The target is arsenate reductase, an enzyme that reduces arsenate to arsenite. The site is a largely helical patch with neighbouring loops and strands, and the binder is a 122-residue nanobody. All structures and binding outcomes here are computed, and none comes from an assay.

Target sequence: MVVIHHNPDCGTSRNVLNIIKAAGYTPTVIEYLKEGWTKAQLLALFAATNLTPKTALRVSKSPAQELGLLSEDVTEETILEAMLEYPILVNRPIVCSEKGVKLCRPSETVLDLLEKWPEDEFYKEDGERVITTA

Starting nanobody sequence: AVQLQASGGGFVQPGGSLRLSCAASGFTDPNYVIGWFRQAPGKEREFVSFIEWSGGYTYYEDSVKGRFTISRDNSKNTVYLQMNSLRAEDTATYYCAALIHNYVTGLIDEYWGQGTQVTVSS

Co-folded model of the target and the binder:
Amino acid sequence: MVVIHHNPDCGTSRNVLNIIKAAGYTPTVIEYLKEGWTKAQLLALFAATNLTPKTALRVSKSPAQELGLLSEDVTEETILEAMLEYPILVNRPIVCSEKGVKLCRPSETVLDLLEKWPEDEFYKEDGERVITTA
Amino acid sequence: AVQLQASGGGFVQPGGSLRLSCAASGFTDPNYVIGWFRQAPGKEREFVSFIEWSGGYTYYEDSVKGRFTISRDNSKNTVYLQMNSLRAEDTATYYCAALIHNYVTGLIDEYWGQGTQVTVSS
Repeated sequence: MVVIHHNPDCGTSRNVLNIIKAAGYTPTVIEYLKEGWTKAQLLALFAATNLTPKTALRVSKSPAQELGLLSEDVTEETILEAMLEYPILVNRPIVCSEKGVKLCRPSETVLDLLEKWPEDEFYKEDGERVITTA
Repeated sequence: AVQLQASGGGFVQPGGSLRLSCAASGFTDPNYVIGWFRQAPGKEREFVSFIEWSGGYTYYEDSVKGRFTISRDNSKNTVYLQMNSLRAEDTATYYCAALIHNYVTGLIDEYWGQGTQVTVSS
């Protein structure tokens, strides 16, 4: 069983999803930009990934700077509340399996969560090769 | 099975202090967050404070920040909420809750203890 919190507009998120499928899984795909987050969900995910709101914050191509979330004085609680209002602020993709929960950046780190790996070489959308031999 | 036992509620005058305790058992995964919600009569249940069990990171609702302190005692598997400078608006039933990511479903599992009443009154 594999679950991915997916952004279909993100290359990293797509590469991770494709690695999971190439490994022979049928993952549960949660589109967090449509579903949104609850405070309970984010608290549980951050505990499971050993992240904080600050370390899980998506900086690039998000409203993080405009919302003042990059300031050294910003609190974790302020970032968390912003993530509830603007789901894009949570970095992606977060992947869950019986082996753990991880923010899979770069994409190949998803292999740490999989019992079985793709049997052949895997190529990212940009042509970059991923070594998949265990 | 996960079990949460909350205690320490009571009556206190404004400006006073109370300490809530939540004894936790039955967790097989240390990667959970545990803490407190509260609910006043006629109001929705609201977040108060949580601590990540493994990492120790703490979270506080703005209205309690600086007055309440959450902590844990690993040897007793117990979470504490030290409530100082109590106000009438802190009057509520306080619930210990634990939130854990379910790696099978990708959702969260919520575990709730019995409520303990805190009443702040002259």

Numbering runs sequentially along each chain and follows no antibody scheme. In the starting model, the target helix from Lys39 to Ala48 meets the binder's Val33 in CDR1, Phe47 in the framework, Glu52 and Tyr59 in CDR2, and Leu99, His101 and Ile108 in CDR3. Nearby, target Glu77 forms a salt bridge with binder Lys65 and a hydrogen bond with the backbone of binder Tyr60. Every swap below is in the binder.

The first variant changes glutamate 52 to serine in CDR2, after which the binder is predicted to bind tighter. Both side chains rest against target Ala47, so the gain may come from replacing a charge beside a nonpolar surface with a small neutral group. Binder Tyr57 also picks up target Leu43 and Pro53, although a few contacts elsewhere lapse. Ser52 is carried forward.

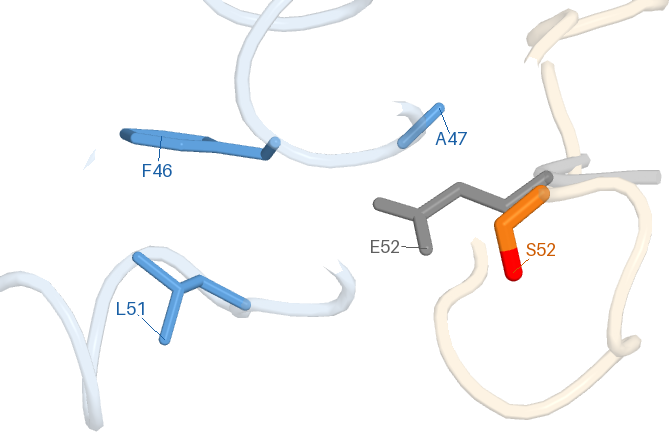
Glutamate 52 to serine, with the old side chain in gray, the new one in orange, and target Phe46, Ala47 and Leu51 in blue. Only one of the repeated predictions is pictured each time, with dashes for its possible hydrogen bonds; a bond that most other predictions lack is treated as absent in the text.

The variant with aspartate 29 to serine in CDR1 and isoleucine 108 to valine in CDR3 is modelled to engage the target more strongly than the running best does. Position 29 has no lasting contact in either form. Ile108 reaches only target Gln41 in the running best, whereas Val108 also meets Ala40 and Ala44, and binder His101 gains target Ala44 and Ala48. The shorter side chain may let CDR3 settle against the helix, though neither swap is tested alone. Both are kept.

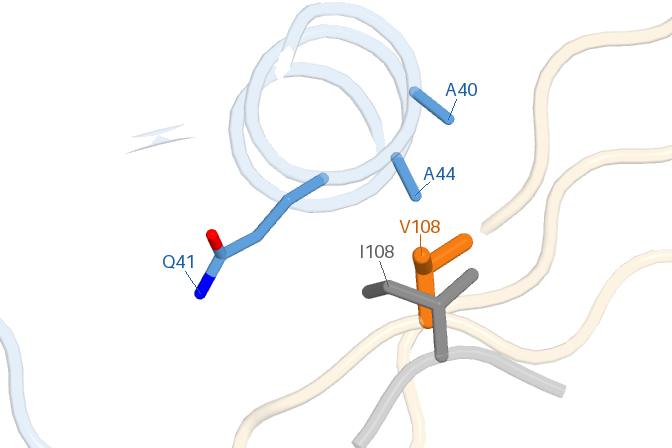
Isoleucine 108 to valine, beside target Ala40, Gln41 and Ala44.

Predicted affinity after tyrosine 57 to leucine in CDR2 and leucine 107 to isoleucine in CDR3 stands far below that of the running best. Tyr57 spans target Leu43, Thr52 and Pro53. Leu57 keeps Leu43 but trades the others for Phe46 and Ala47, while position 107 loses a faint touch on target Gln41. Leaving the Thr52 region may be costly, but the paired swaps cannot be separated, and neither is kept.

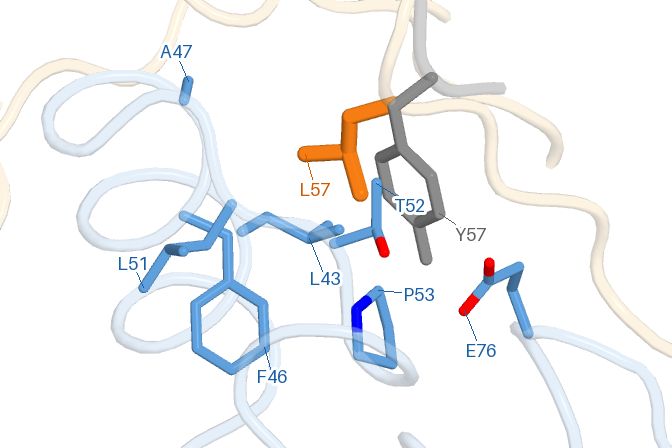
Tyrosine 57 to leucine, with target Leu43, Phe46, Ala47, Thr52 and Pro53.

Once phenylalanine 50 to asparagine and tyrosine 59 to leucine are made in CDR2, the binder is expected to hold the target far more loosely. Phe50 lies against target Leu43, which Asn50 only grazes. Tyr59 hydrogen-bonds to target Lys39 and contacts Leu43, Glu77 and Leu80, while Leu59 meets only Glu76. Removing both rings probably strips much of the nonpolar cover from Leu43. The running best stands.

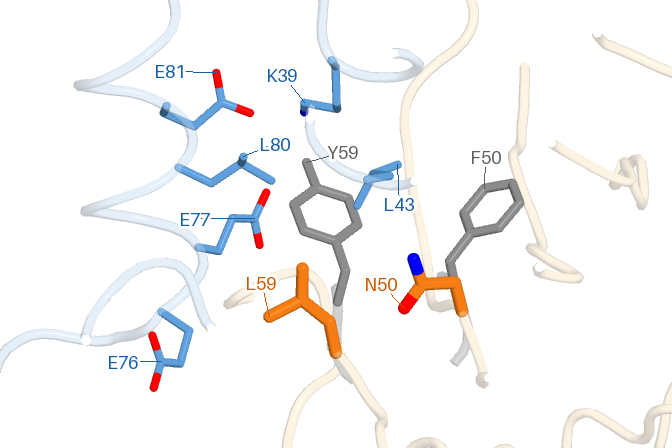
Tyrosine 59 to leucine and phenylalanine 50 to asparagine, with target Lys39, Leu43, Glu76, Glu77 and Leu80.

After valine 33 to tyrosine in CDR1 and tyrosine 59 to tryptophan, the binder is predicted to bind much more loosely. Position 33 moves from target Leu43 to Ala44 and Ala47. Trp59 touches a broad surface but lacks the hydrogen bond to target Lys39. Binder Tyr60 loses its backbone bond to target Glu77, and binder Glu61 comes close to that like charge. The bulkier pair seems to shift the interface, and it is dropped.

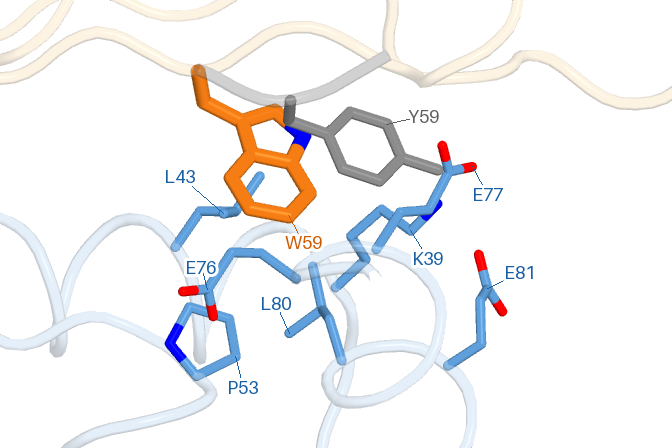
Tyrosine 59 to tryptophan, with target Lys39, Leu43, Pro53, Glu76, Glu77 and Leu80.

The variant with phenylalanine 50 to leucine and serine 54 to threonine, both in CDR2, is computed to engage the target far less strongly than the running best does. Leu50 still reaches target Leu43, and Thr54 gives up only a marginal contact with target Asn50, so the direct contacts explain little. The cost may be indirect, since binder Val33 leaves Leu43 and binder Tyr59 loses its bond to target Lys39. Neither swap is kept.

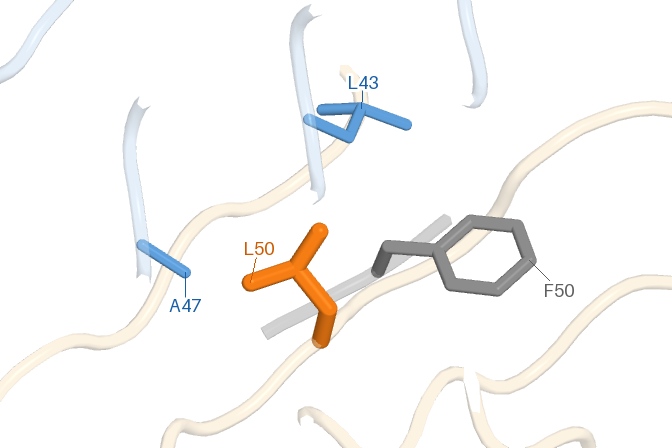
Phenylalanine 50 to leucine, beside target Leu43 and Ala47.

Modelled affinity after tyrosine 57 to alanine and, in CDR3, tyrosine 103 to aspartate falls far below that of the running best. Ala57 retains none of the tyrosine's contacts. Tyr103 leans on target Ser97 and Glu98, whereas Asp103 only skims that area and brings a negative charge near Glu98. Lost packing and repulsion could both contribute, and the variant is set aside.

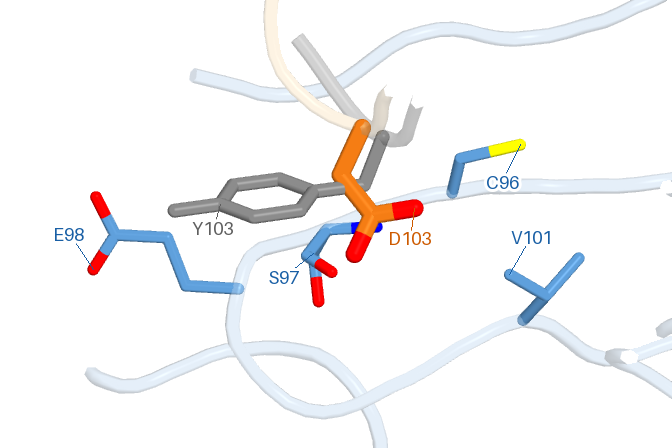
Tyrosine 103 to aspartate, with target Cys96, Ser97, Glu98 and Val101.

With tyrosine 32 to leucine in CDR1 and threonine 58 to isoleucine in CDR2, the binder is expected to bind about as before. In either form, position 32 just brushes target Ala47 and position 58 just brushes target Glu77. Such peripheral positions appear tolerant, even though the backbone bond from binder Gly106 to target His5 disappears. The running best is unchanged.

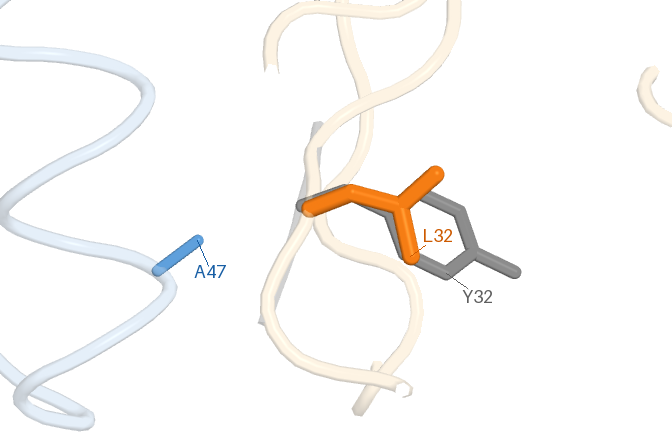
Tyrosine 32 to leucine, beside target Ala47.

After tyrosine 32 to methionine and tyrosine 57 to arginine, the binder is predicted to bind tighter. Met32 has no stable contact. Arg57 gives up target Leu43 and Pro53, but stays on Thr52 and adds a hydrogen bond to Asn50. A long hydrogen-bond donor plausibly suits this polar loop, though the methionine may also contribute. Binder Tyr59 gains target Pro53 and loses its bond to Lys39, which suggests that bond is dispensable. Both swaps enter the running best.

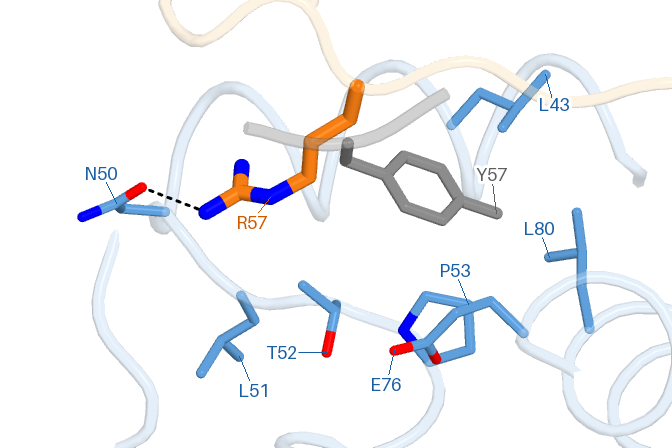
Tyrosine 57 to arginine, with target Leu43, Asn50, Thr52 and Pro53.

The asparagine 31 to tryptophan variant, in CDR1, is modelled to engage the target much less strongly than the running best does. Asn31 sits against target Ala47 and Ala48, while Trp31 keeps only Ala48, and binder Tyr59 parts from target Glu77. The large ring may fit poorly so close to the helix, although these modest changes do not fully explain the drop. Asn31 stays.

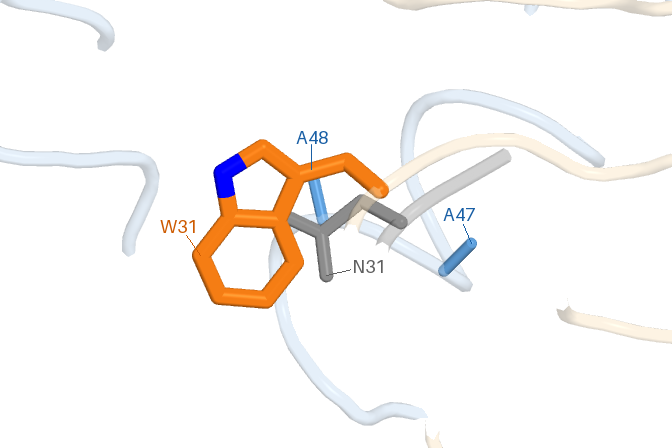
Asparagine 31 to tryptophan, beside target Ala47 and Ala48.

Computed affinity after leucine 99 to isoleucine in CDR3 stands below that of the running best. Leu99 bridges target Ala40 and Leu43, but Ile99 reaches only Ala40, and binder Gly106 loses its bond to target His5. The two side chains are equal in size, so the position of the branch probably matters. Leu99 is retained.

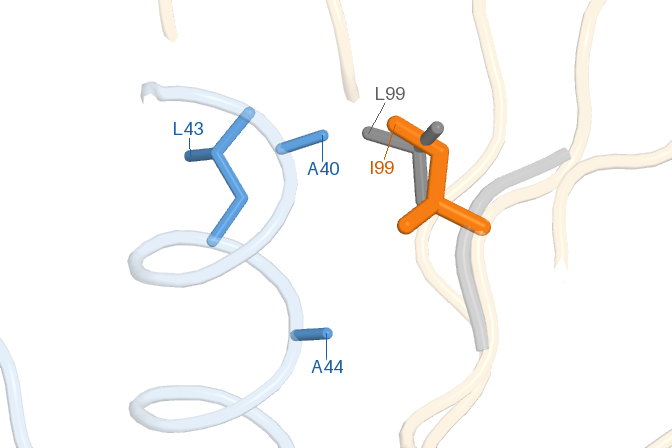
Leucine 99 to isoleucine, with target Ala40, Leu43 and Ala44.

Once histidine 101 to tyrosine is introduced in CDR3, the binder is expected to hold the target more loosely. His101 rests on target Ala44 and Ala48. Tyr101 keeps Ala44, extends to Leu45, Cys96 and Val101, and hydrogen-bonds to target His5. However, the Ala48 contact goes, and the backbone bond of binder Gly106 switches from His5 to target Gln41. The new contacts apparently do not repay that rearrangement, so His101 stays.

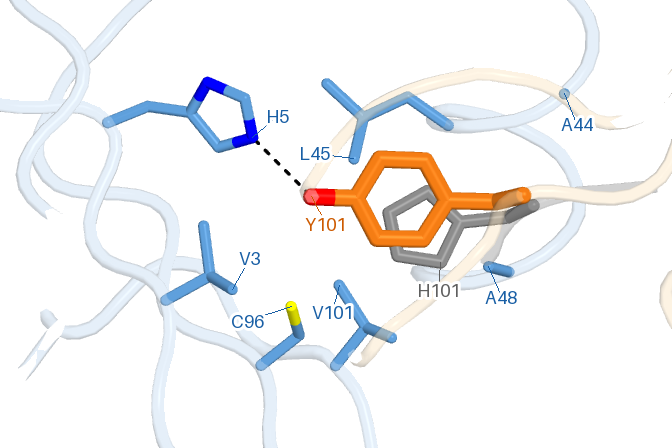
Histidine 101 to tyrosine, with target His5, Ala44, Leu45, Ala48, Cys96 and Val101.

After phenylalanine 50 to tyrosine together with histidine 101 to tyrosine, the binder is predicted to bind far more loosely. Tyr101 again bonds to target His5. Tyr50 keeps target Leu43 but exchanges Lys39 for Ala47, and binder Tyr59 and Tyr60 both lose their hold on target Glu77. Since Tyr101 alone costs less, the added hydroxyl at position 50 probably does further harm, at least in this pairing. Neither swap is kept.

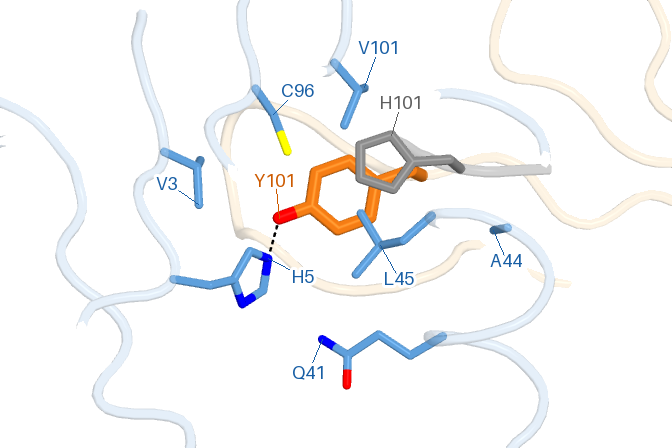
Histidine 101 to tyrosine, with target His5, Gln41, Leu45 and Cys96.

The variant with tyrosine 59 to arginine and, in CDR3, glutamate 110 to phenylalanine is computed to engage the target far less strongly than the running best does. Beforehand, Tyr59 contacts target Leu43, Pro53 and Glu77, while Glu110 scarcely reaches target Ala40. The variant cannot be placed reliably, so its contacts are unknown. Losing the well-seated ring is one possible cause, and the running best stands.

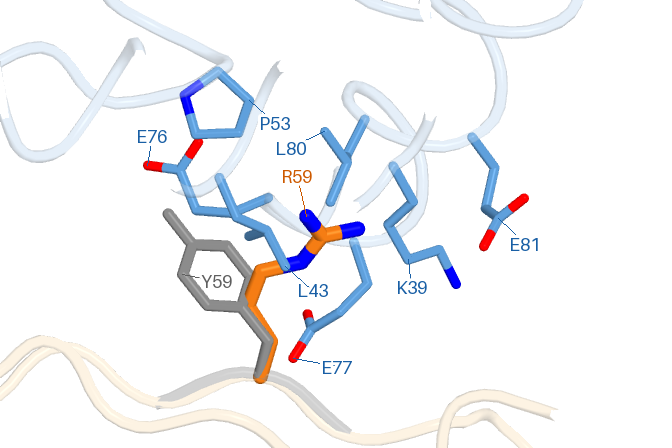
Tyrosine 59 to arginine, laid onto the earlier design's pose, with target Leu43, Pro53 and Glu77.

Predicted affinity after leucine 99 to tryptophan and threonine 105 to tyrosine, both in CDR3, lies far below that of the running best. Leu99 fits against target Ala40 and Leu43, and Thr105 lightly touches target Val3 and Ile30. The model finds no dependable arrangement for the variant, so crowding by the larger rings is only a guess. Both swaps are discarded.

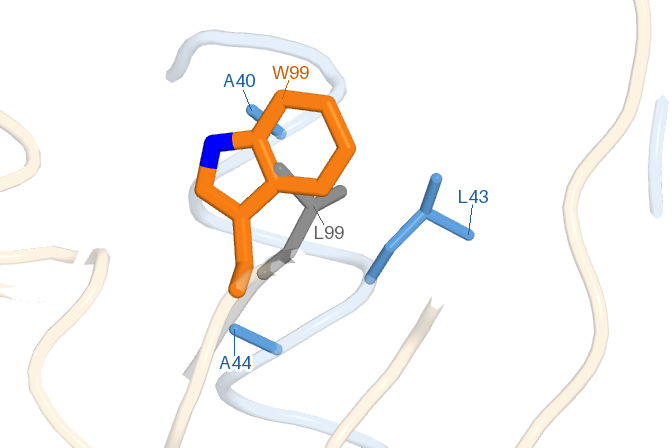
Leucine 99 to tryptophan, laid onto the earlier design's pose, with target Ala40, Leu43 and Ala44.

The best design overall carries Ser29, Met32, Ser52, Arg57 and Val108, and is predicted to bind far more tightly than the start.

Final sequence: AVQLQASGGGFVQPGGSLRLSCAASGFTSPNMVIGWFRQAPGKEREFVSFISWSGGRTYYEDSVKGRFTISRDNSKNTVYLQMNSLRAEDTATYYCAALIHNYVTGLVDEYWGQGTQVTVSS

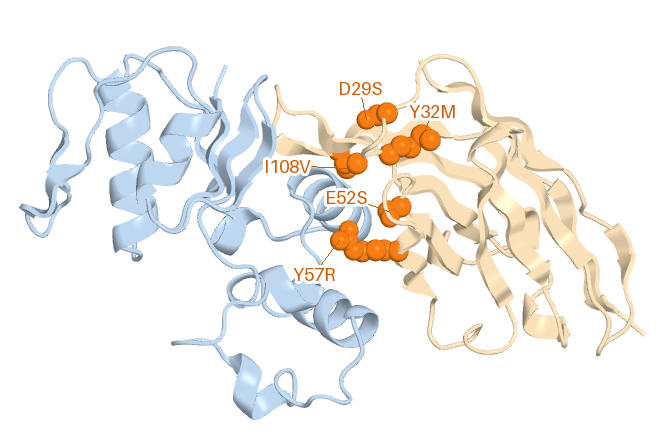
The final complex, with the target in pale blue, the binder in pale orange, and side chains that differ from the start as orange spheres.

The predictions favor close nonpolar cover of the target helix around Ala40, Leu43 and Ala44. The binder supplies it with aromatic Phe47, Phe50 and Tyr59 and aliphatic Val33, Leu99 and Val108. Facing target Ala47 and Ala48, they favor side chains of modest size: Asn31, Ser52 and His101. Binder position 57 does best with a long polar residue that reaches target Asn50 and Thr52. At the edges, the favored design keeps binder Tyr60 and Lys65 on target Glu77, binder Tyr103 on target Ser97 and Glu98, and the backbone of binder Gly106 on target His5.

Single swaps in the binder argue against glutamate at 52, tryptophan at 31, isoleucine at 99 and tyrosine at 101. Paired swaps argue, less directly, against replacing Phe50 or Tyr59, shortening 57, enlarging 33 or 99, and placing an acid at 103.